Biochemist: How does the starting design, an 80-residue minibinder, sit on the FAD assembly factor SdhE from Sphingomonas?

Target: MPLCSTYMGSMHPDDELKRLHWRAHHRGTREADMMIGGFFDRHSSSWSADERTQFAELLDEQDVDIMAWAIGTQPFPERYRGELMQAMQQLDYLPIAR

Starting binder: MSPLERKRRLRELKRHLANSQSFAASVGMAMKKKRRAIRAAKGGSKKNKDLKRVYRNWKALFNMLLDYIEELKREIAALQ

This is the structural model for those sequences.
Amino acid sequence: MPLCSTYMGSMHPDDELKRLHWRAHHRGTREADMMIGGFFDRHSSSWSADERTQFAELLDEQDVDIMAWAIGTQPFPERYRGELMQAMQQLDYLPIAR
Amino acid sequence: MSPLERKRRLRELKRHLANSQSFAASVGMAMKKKRRAIRAAKGGSKKNKDLKRVYRNWKALFNMLLDYIEELKREIAALQ
Repeated sequence: MPLCSTYMGSMHPDDELKRLHWRAHHRGTREADMMIGGFFDRHSSSWSADERTQFAELLDEQDVDIMAWAIGTQPFPERYRGELMQAMQQLDYLPIAR
Repeated sequence: MSPLERKRRLRELKRHLANSQSFAASVGMAMKKKRRAIRAAKGGSKKNKDLKRVYRNWKALFNMLLDYIEELKREIAALQ
């Protein structure tokens, strides 16, 4: 089906961001939606292209691991060391009140 | 609600409760470690103030989890 890949060569940044937004908010638990979705909402507008790519990779990890890294109860993989992980560990991005 | 729907919903709620309780325990353990770090930092220092600021974010998360856990317990009780 060509519609998701209609332009065969690349995904536009707006489409990538929309997909990341959806993935961040559809984790399947209240805690993960709050933390991962909230992190995206608070911080994504400031991300470089490399940070978006790293976030996309992070979303492929298990939510229990992501959350444990965020609160520091489990060491994160060295490949995630950087500004993105440092921001995630601040927990300043709790979900917007309903 | 049909008996099958009620049973499925109860199973789902109990799974969420167990997961939330486990995560809340982890957050509480992390908070205990942070309180130790706050006590070890020189009172009034930038490090001490920064640790207290971040700690409030953990406390907010923990309190939200406790509220959600109580909500889940009430929903489970209402279906049993």

Structural biologist: Two helices meet the target. On the first, S20 hydrogen-bonds to target E31, while F23 lies against target E31, M35, M67 and I71. On the second, N57, W58, L61 and M64 follow the target's Q89 to P95 stretch, and Y68 meets target R30. All structures and binding effects here are computed, not measured.

Biochemist: With that as the reference, what does the replacement F23Y do?

Structural biologist: The predicted effect is strongly negative, and no reliable pose emerges. Phenylalanine occupies a largely nonpolar patch, which probably cannot accommodate an added hydroxyl.

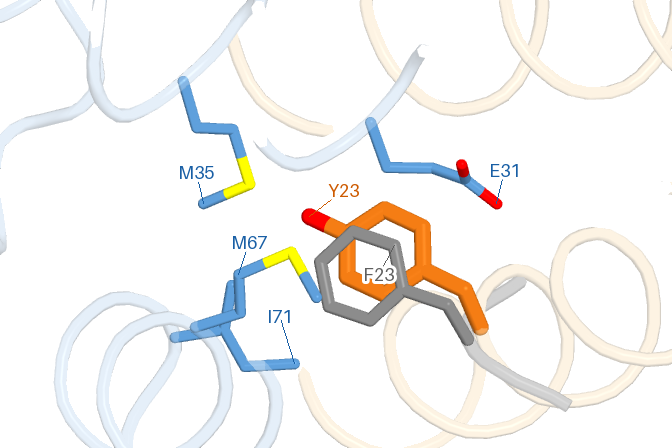
F23Y is overlaid on the earlier pose, with the old side chain gray, the new one orange, and target E31, M35, M67 and I71 blue. Dashes in these pictures mark polar contacts in a single prediction; the text follows the consensus of the predictions, so the two can differ.

Biochemist: And N57T?

Structural biologist: Computed binding drops sharply. Asparagine hydrogen-bonds to the backbone of target Q90 and touches target L91. The variant's placement is uncertain, but shorter, branched threonine plausibly cannot make that bond.

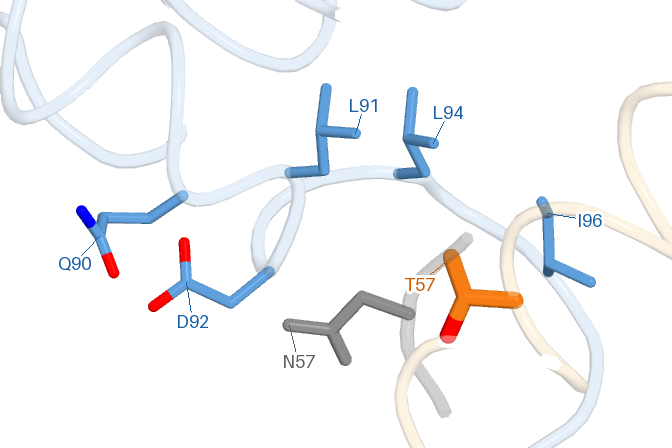
N57T is shown beside target Q90, L91 and D92.

Biochemist: What about W58H/Y68E?

Structural biologist: The pair is predicted to improve binding and becomes the reference. H58 keeps tryptophan's contact with target L91 and hydrogen-bonds to the backbone of target I71. E68 forms a salt bridge with target R30, though near the like charge of target E31. Binder K33 and R53 also gain hydrogen bonds. Either replacement could be responsible.

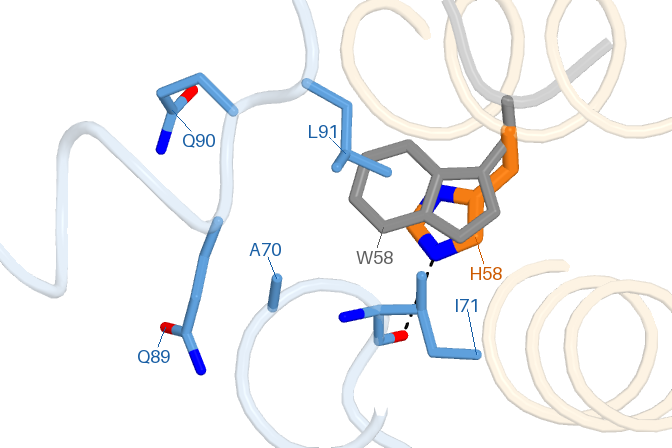
W58H appears with target I71, Q89 and L91.

Biochemist: How does A30E/M64L fare?

Structural biologist: Computed binding goes down. Binder A30 rests on target I71, which glutamate only grazes. Leucine keeps methionine's contact with target M34 but trades target R98 for P95. Charge may suit the nonpolar isoleucine poorly, though the two effects are inseparable.

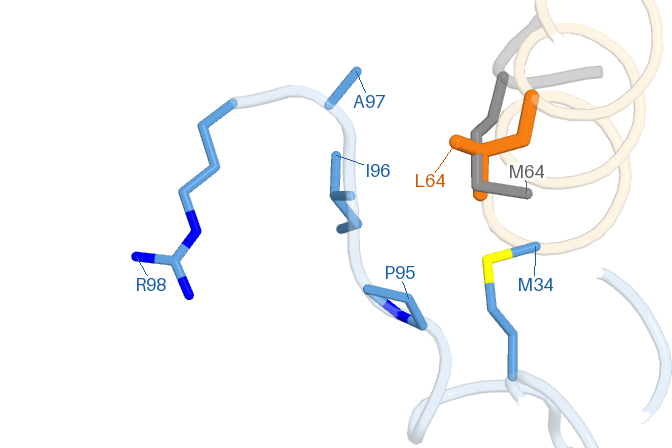
M64L is drawn with target M34, P95 and R98.

Biochemist: What happens with L61H?

Structural biologist: It is predicted to impair binding severely. Both side chains touch target L94, but binder H58 loses its hydrogen bond. Polar histidine probably fits this hydrophobic spot badly.

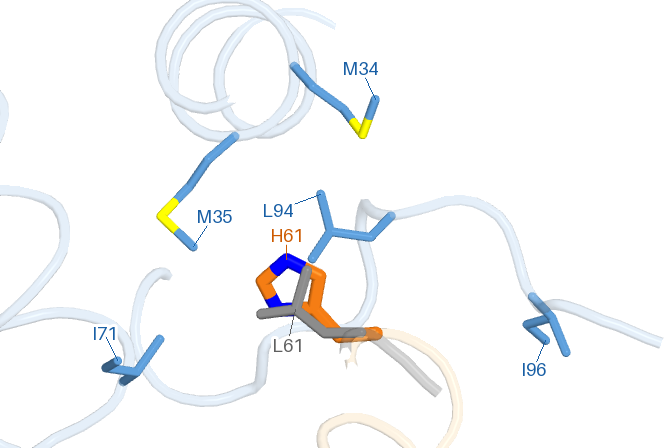
L61H is shown among target M35, L94 and I96.

Biochemist: And P3A/A30V?

Structural biologist: The predicted effect is negative. Binder position 3 has no lasting target contact either way. Valine only skims target I71 and T73, and binder K33 loses its bond to the backbone of target G72. Extra bulk may be unwelcome, although P3A could contribute.

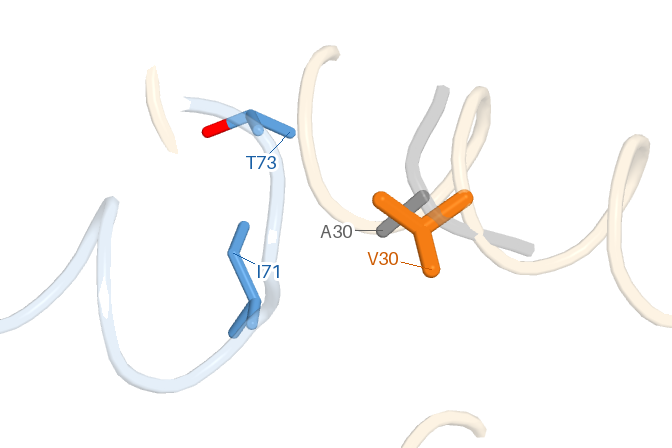
A30V appears beside target I71 and T73.

Biochemist: What does K33R/N57V do?

Structural biologist: Computed binding falls steeply. Both positions give up hydrogen bonds to the target backbone, at G72 and Q90 respectively. Valine still touches target L91, but its side chain cannot hydrogen-bond. That fits N57T, without isolating the cause.

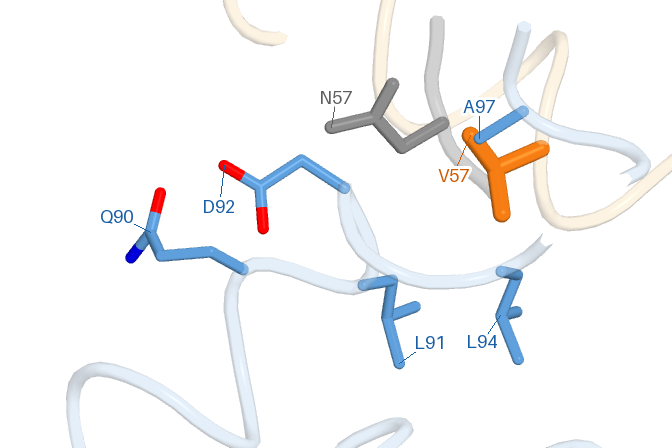
N57V is drawn with target Q90, L91 and A97.

Biochemist: How about F23H/M64G?

Structural biologist: The predicted effect is very negative, leaving no dependable pose. Histidine puts a polar ring where F23 meets hydrophobic residues. Glycine removes the side chain touching target M34 and R98, and may loosen the helix.

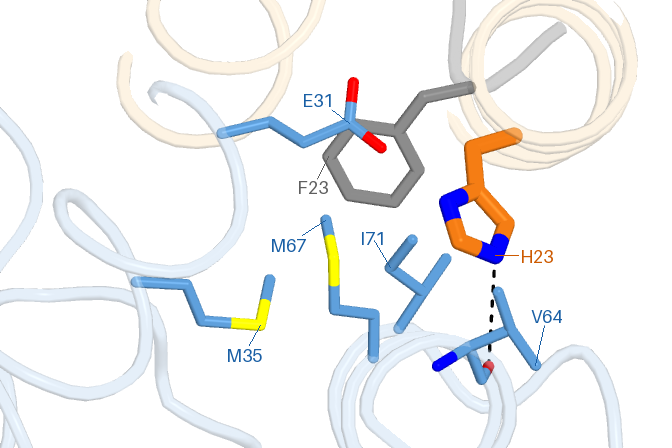
F23H is shown with target E31, M35, M67 and I71.

Biochemist: And E68Y?

Structural biologist: Computed binding goes up, making this the reference. The restored tyrosine lies against target R30, presumably relieving repulsion from target E31, while binder E71 takes over the salt bridge. Only W58H now separates this design from the start, so the earlier gain belongs to histidine.

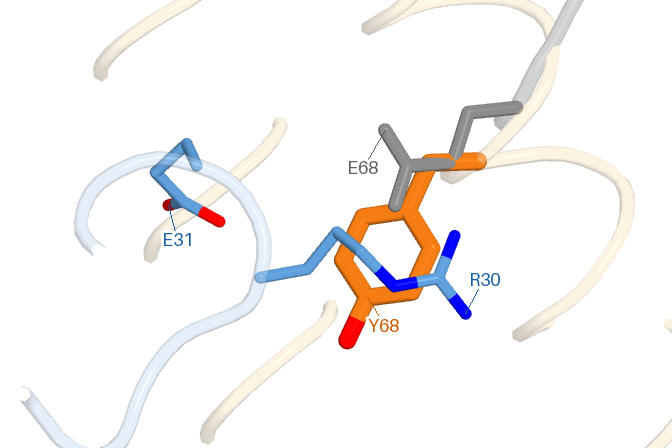
E68Y appears beside target R30 and E31.

Biochemist: What does N57F do?

Structural biologist: It is predicted to impair binding greatly, with no trustworthy placement. Phenylalanine cannot reproduce asparagine's bond to the backbone of target Q90, and may crowd target L91 and D92.

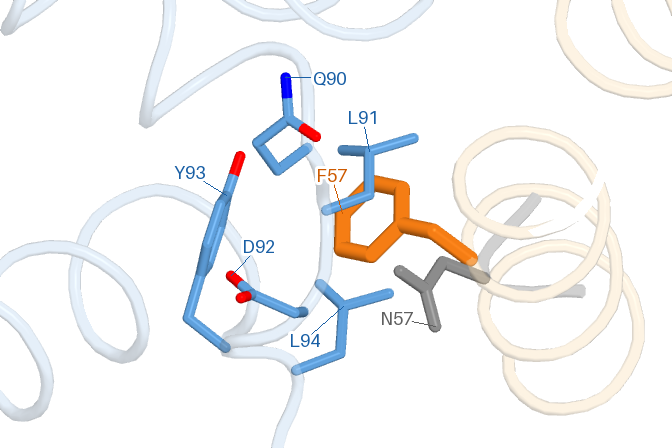
N57F is overlaid on the earlier pose near target Q90, L91 and D92.

Biochemist: And A30H/E71D?

Structural biologist: Computed binding goes far down. Where alanine makes little contact, histidine hydrogen-bonds to the backbone of target I71 and touches target G72 and T73. The shorter acid at binder position 71 pairs with target R98 instead of R30. These contacts do not readily explain the loss.

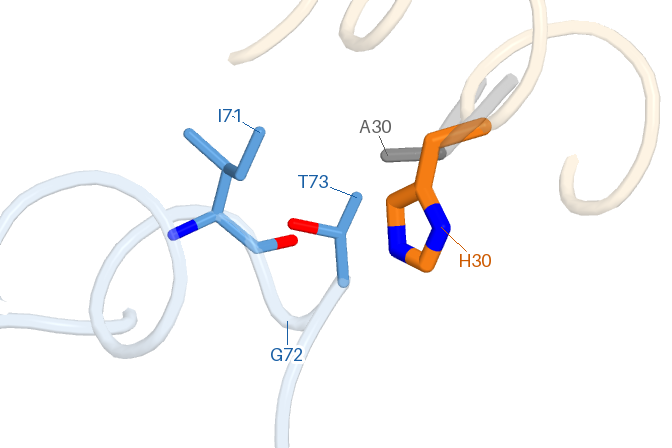
A30H is drawn with target I71, G72 and T73.

Biochemist: What about K42P?

Structural biologist: The predicted effect is neutral, so the reference stays. Neither residue engages the target consistently from this binder loop.

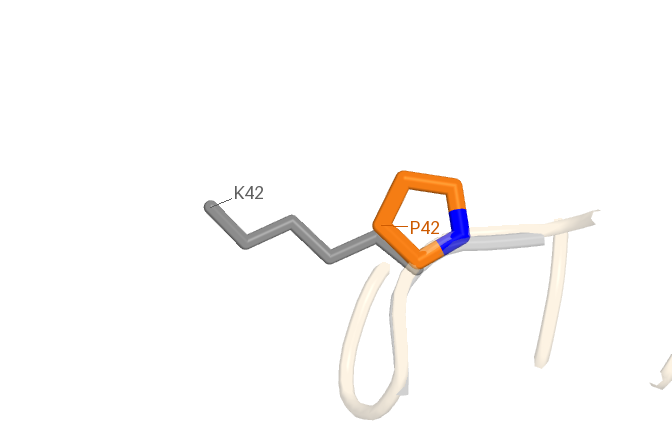
K42P is shown with no target residue close enough to draw.

Biochemist: How does F23M/Y68R fare?

Structural biologist: A large negative effect is predicted. Methionine retains phenylalanine's contacts except target M35. Arginine, unlike tyrosine, puts positive charge beside target R30, whose salt bridge with binder E71 disappears. Poorer packing and repulsion could both contribute.

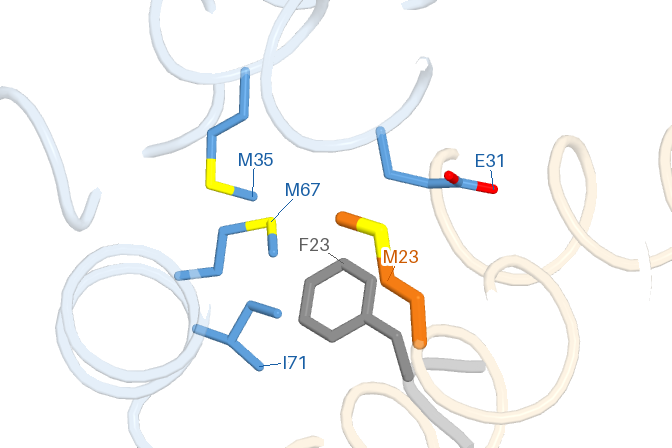
F23M appears among target E31, M35, M67 and I71.

Biochemist: And V54A/E71K?

Structural biologist: This variant is predicted to impair binding. Alanine loses valine's contact with target Q90, probably for lack of reach, and lysine cannot keep glutamate's salt bridge to target R30. Either loss may matter.

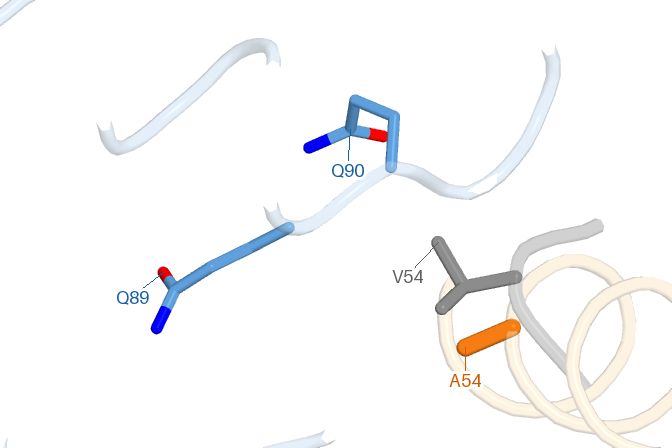
V54A is drawn beside target Q89 and Q90.

Biochemist: What does V54N do?

Structural biologist: Computed binding holds about level, and valine stays. Asparagine exchanges packing against target Q90 for hydrogen bonds to the target backbone at Q89 and Q90. Binder R53 loses its bond to target Q90, perhaps cancelling the benefit.

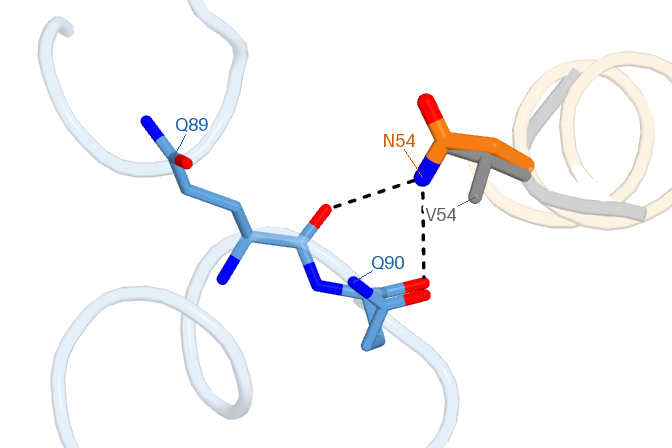
V54N is shown beside target Q89 and Q90.

Biochemist: How about N19F/M64D?

Structural biologist: The predicted effect is positive, and this becomes the reference. N19 hardly reaches target E31, whereas phenylalanine spreads across target T29, E31, V64 and M67. Aspartate gives up methionine's contacts with target M34 and L94, touches target I96, and pairs with target R30 in place of binder E71. Added burial and charge pairing are both plausible causes.

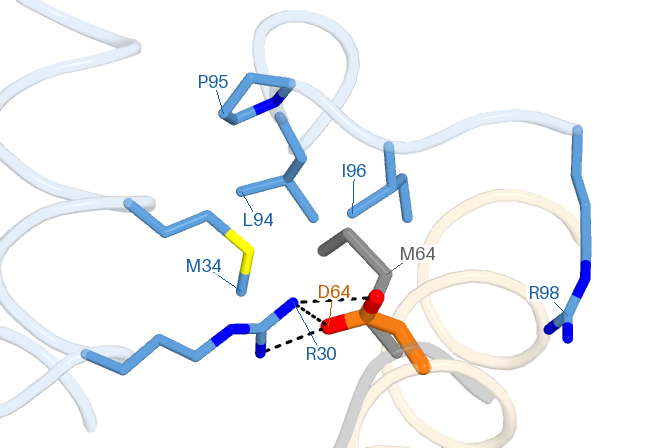
M64D appears with target R30, M34, L94 and I96.

Biochemist: And K33H?

Structural biologist: Predicted binding is essentially unchanged, so lysine stays. In this reference it only brushes target G72, and histidine makes no persistent contact, suggesting there is little to lose.

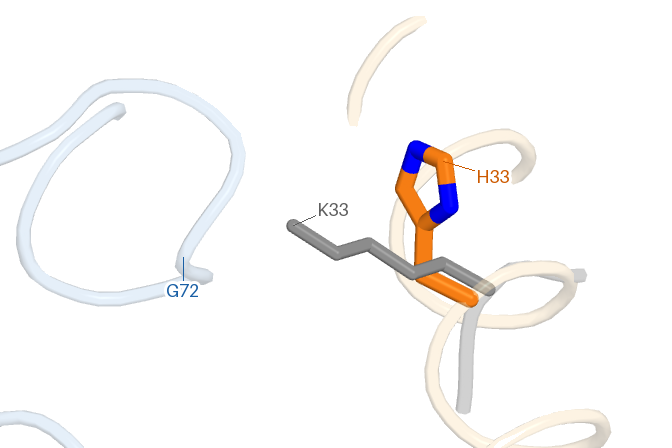
K33H is drawn near target G72.

Biochemist: Which design ranks highest overall?

Structural biologist: The one carrying N19F/W58H/M64D, with a confidently modelled interface and predicted binding far above the start.

Final binder: MSPLERKRRLRELKRHLAFSQSFAASVGMAMKKKRRAIRAAKGGSKKNKDLKRVYRNHKALFNDLLDYIEELKREIAALQ

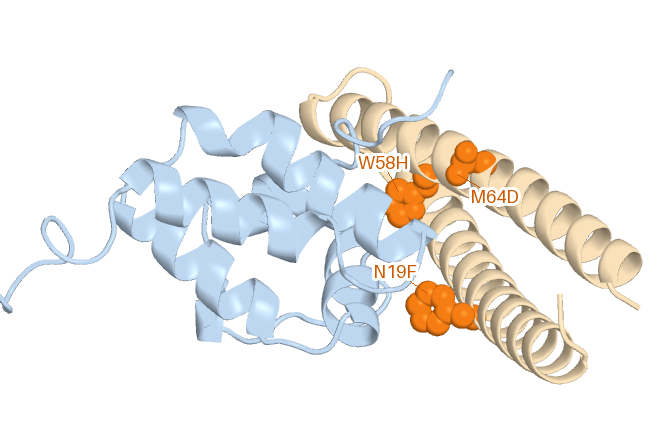
The final complex shows the target pale blue, the binder pale orange, and side chains differing from the start as orange spheres.

Biochemist: What does this target want from a binder?

Structural biologist: On the binder's first helix, the predictions favor F23 against the target's M35, M67 and I71 patch, flanked by nonpolar F19 and V27, with S20 bonding to target E31. On the second, they favor the N57 amide for the backbone of target Q90, histidine over tryptophan at 58, and hydrophobic L61 against target L94. Target R30 is met by aromatic Y68 and acidic D64, although D64 and F19 are supported only as a pair.

They disfavor polar rings at binder positions 23 and 61, and losing the amide at 57. Glutamate at 68 does less well than tyrosine. Less certainly, because the evidence comes from paired replacements, they argue against enlarging binder A30 or putting positive charge at binder positions 68 and 71, near target R30.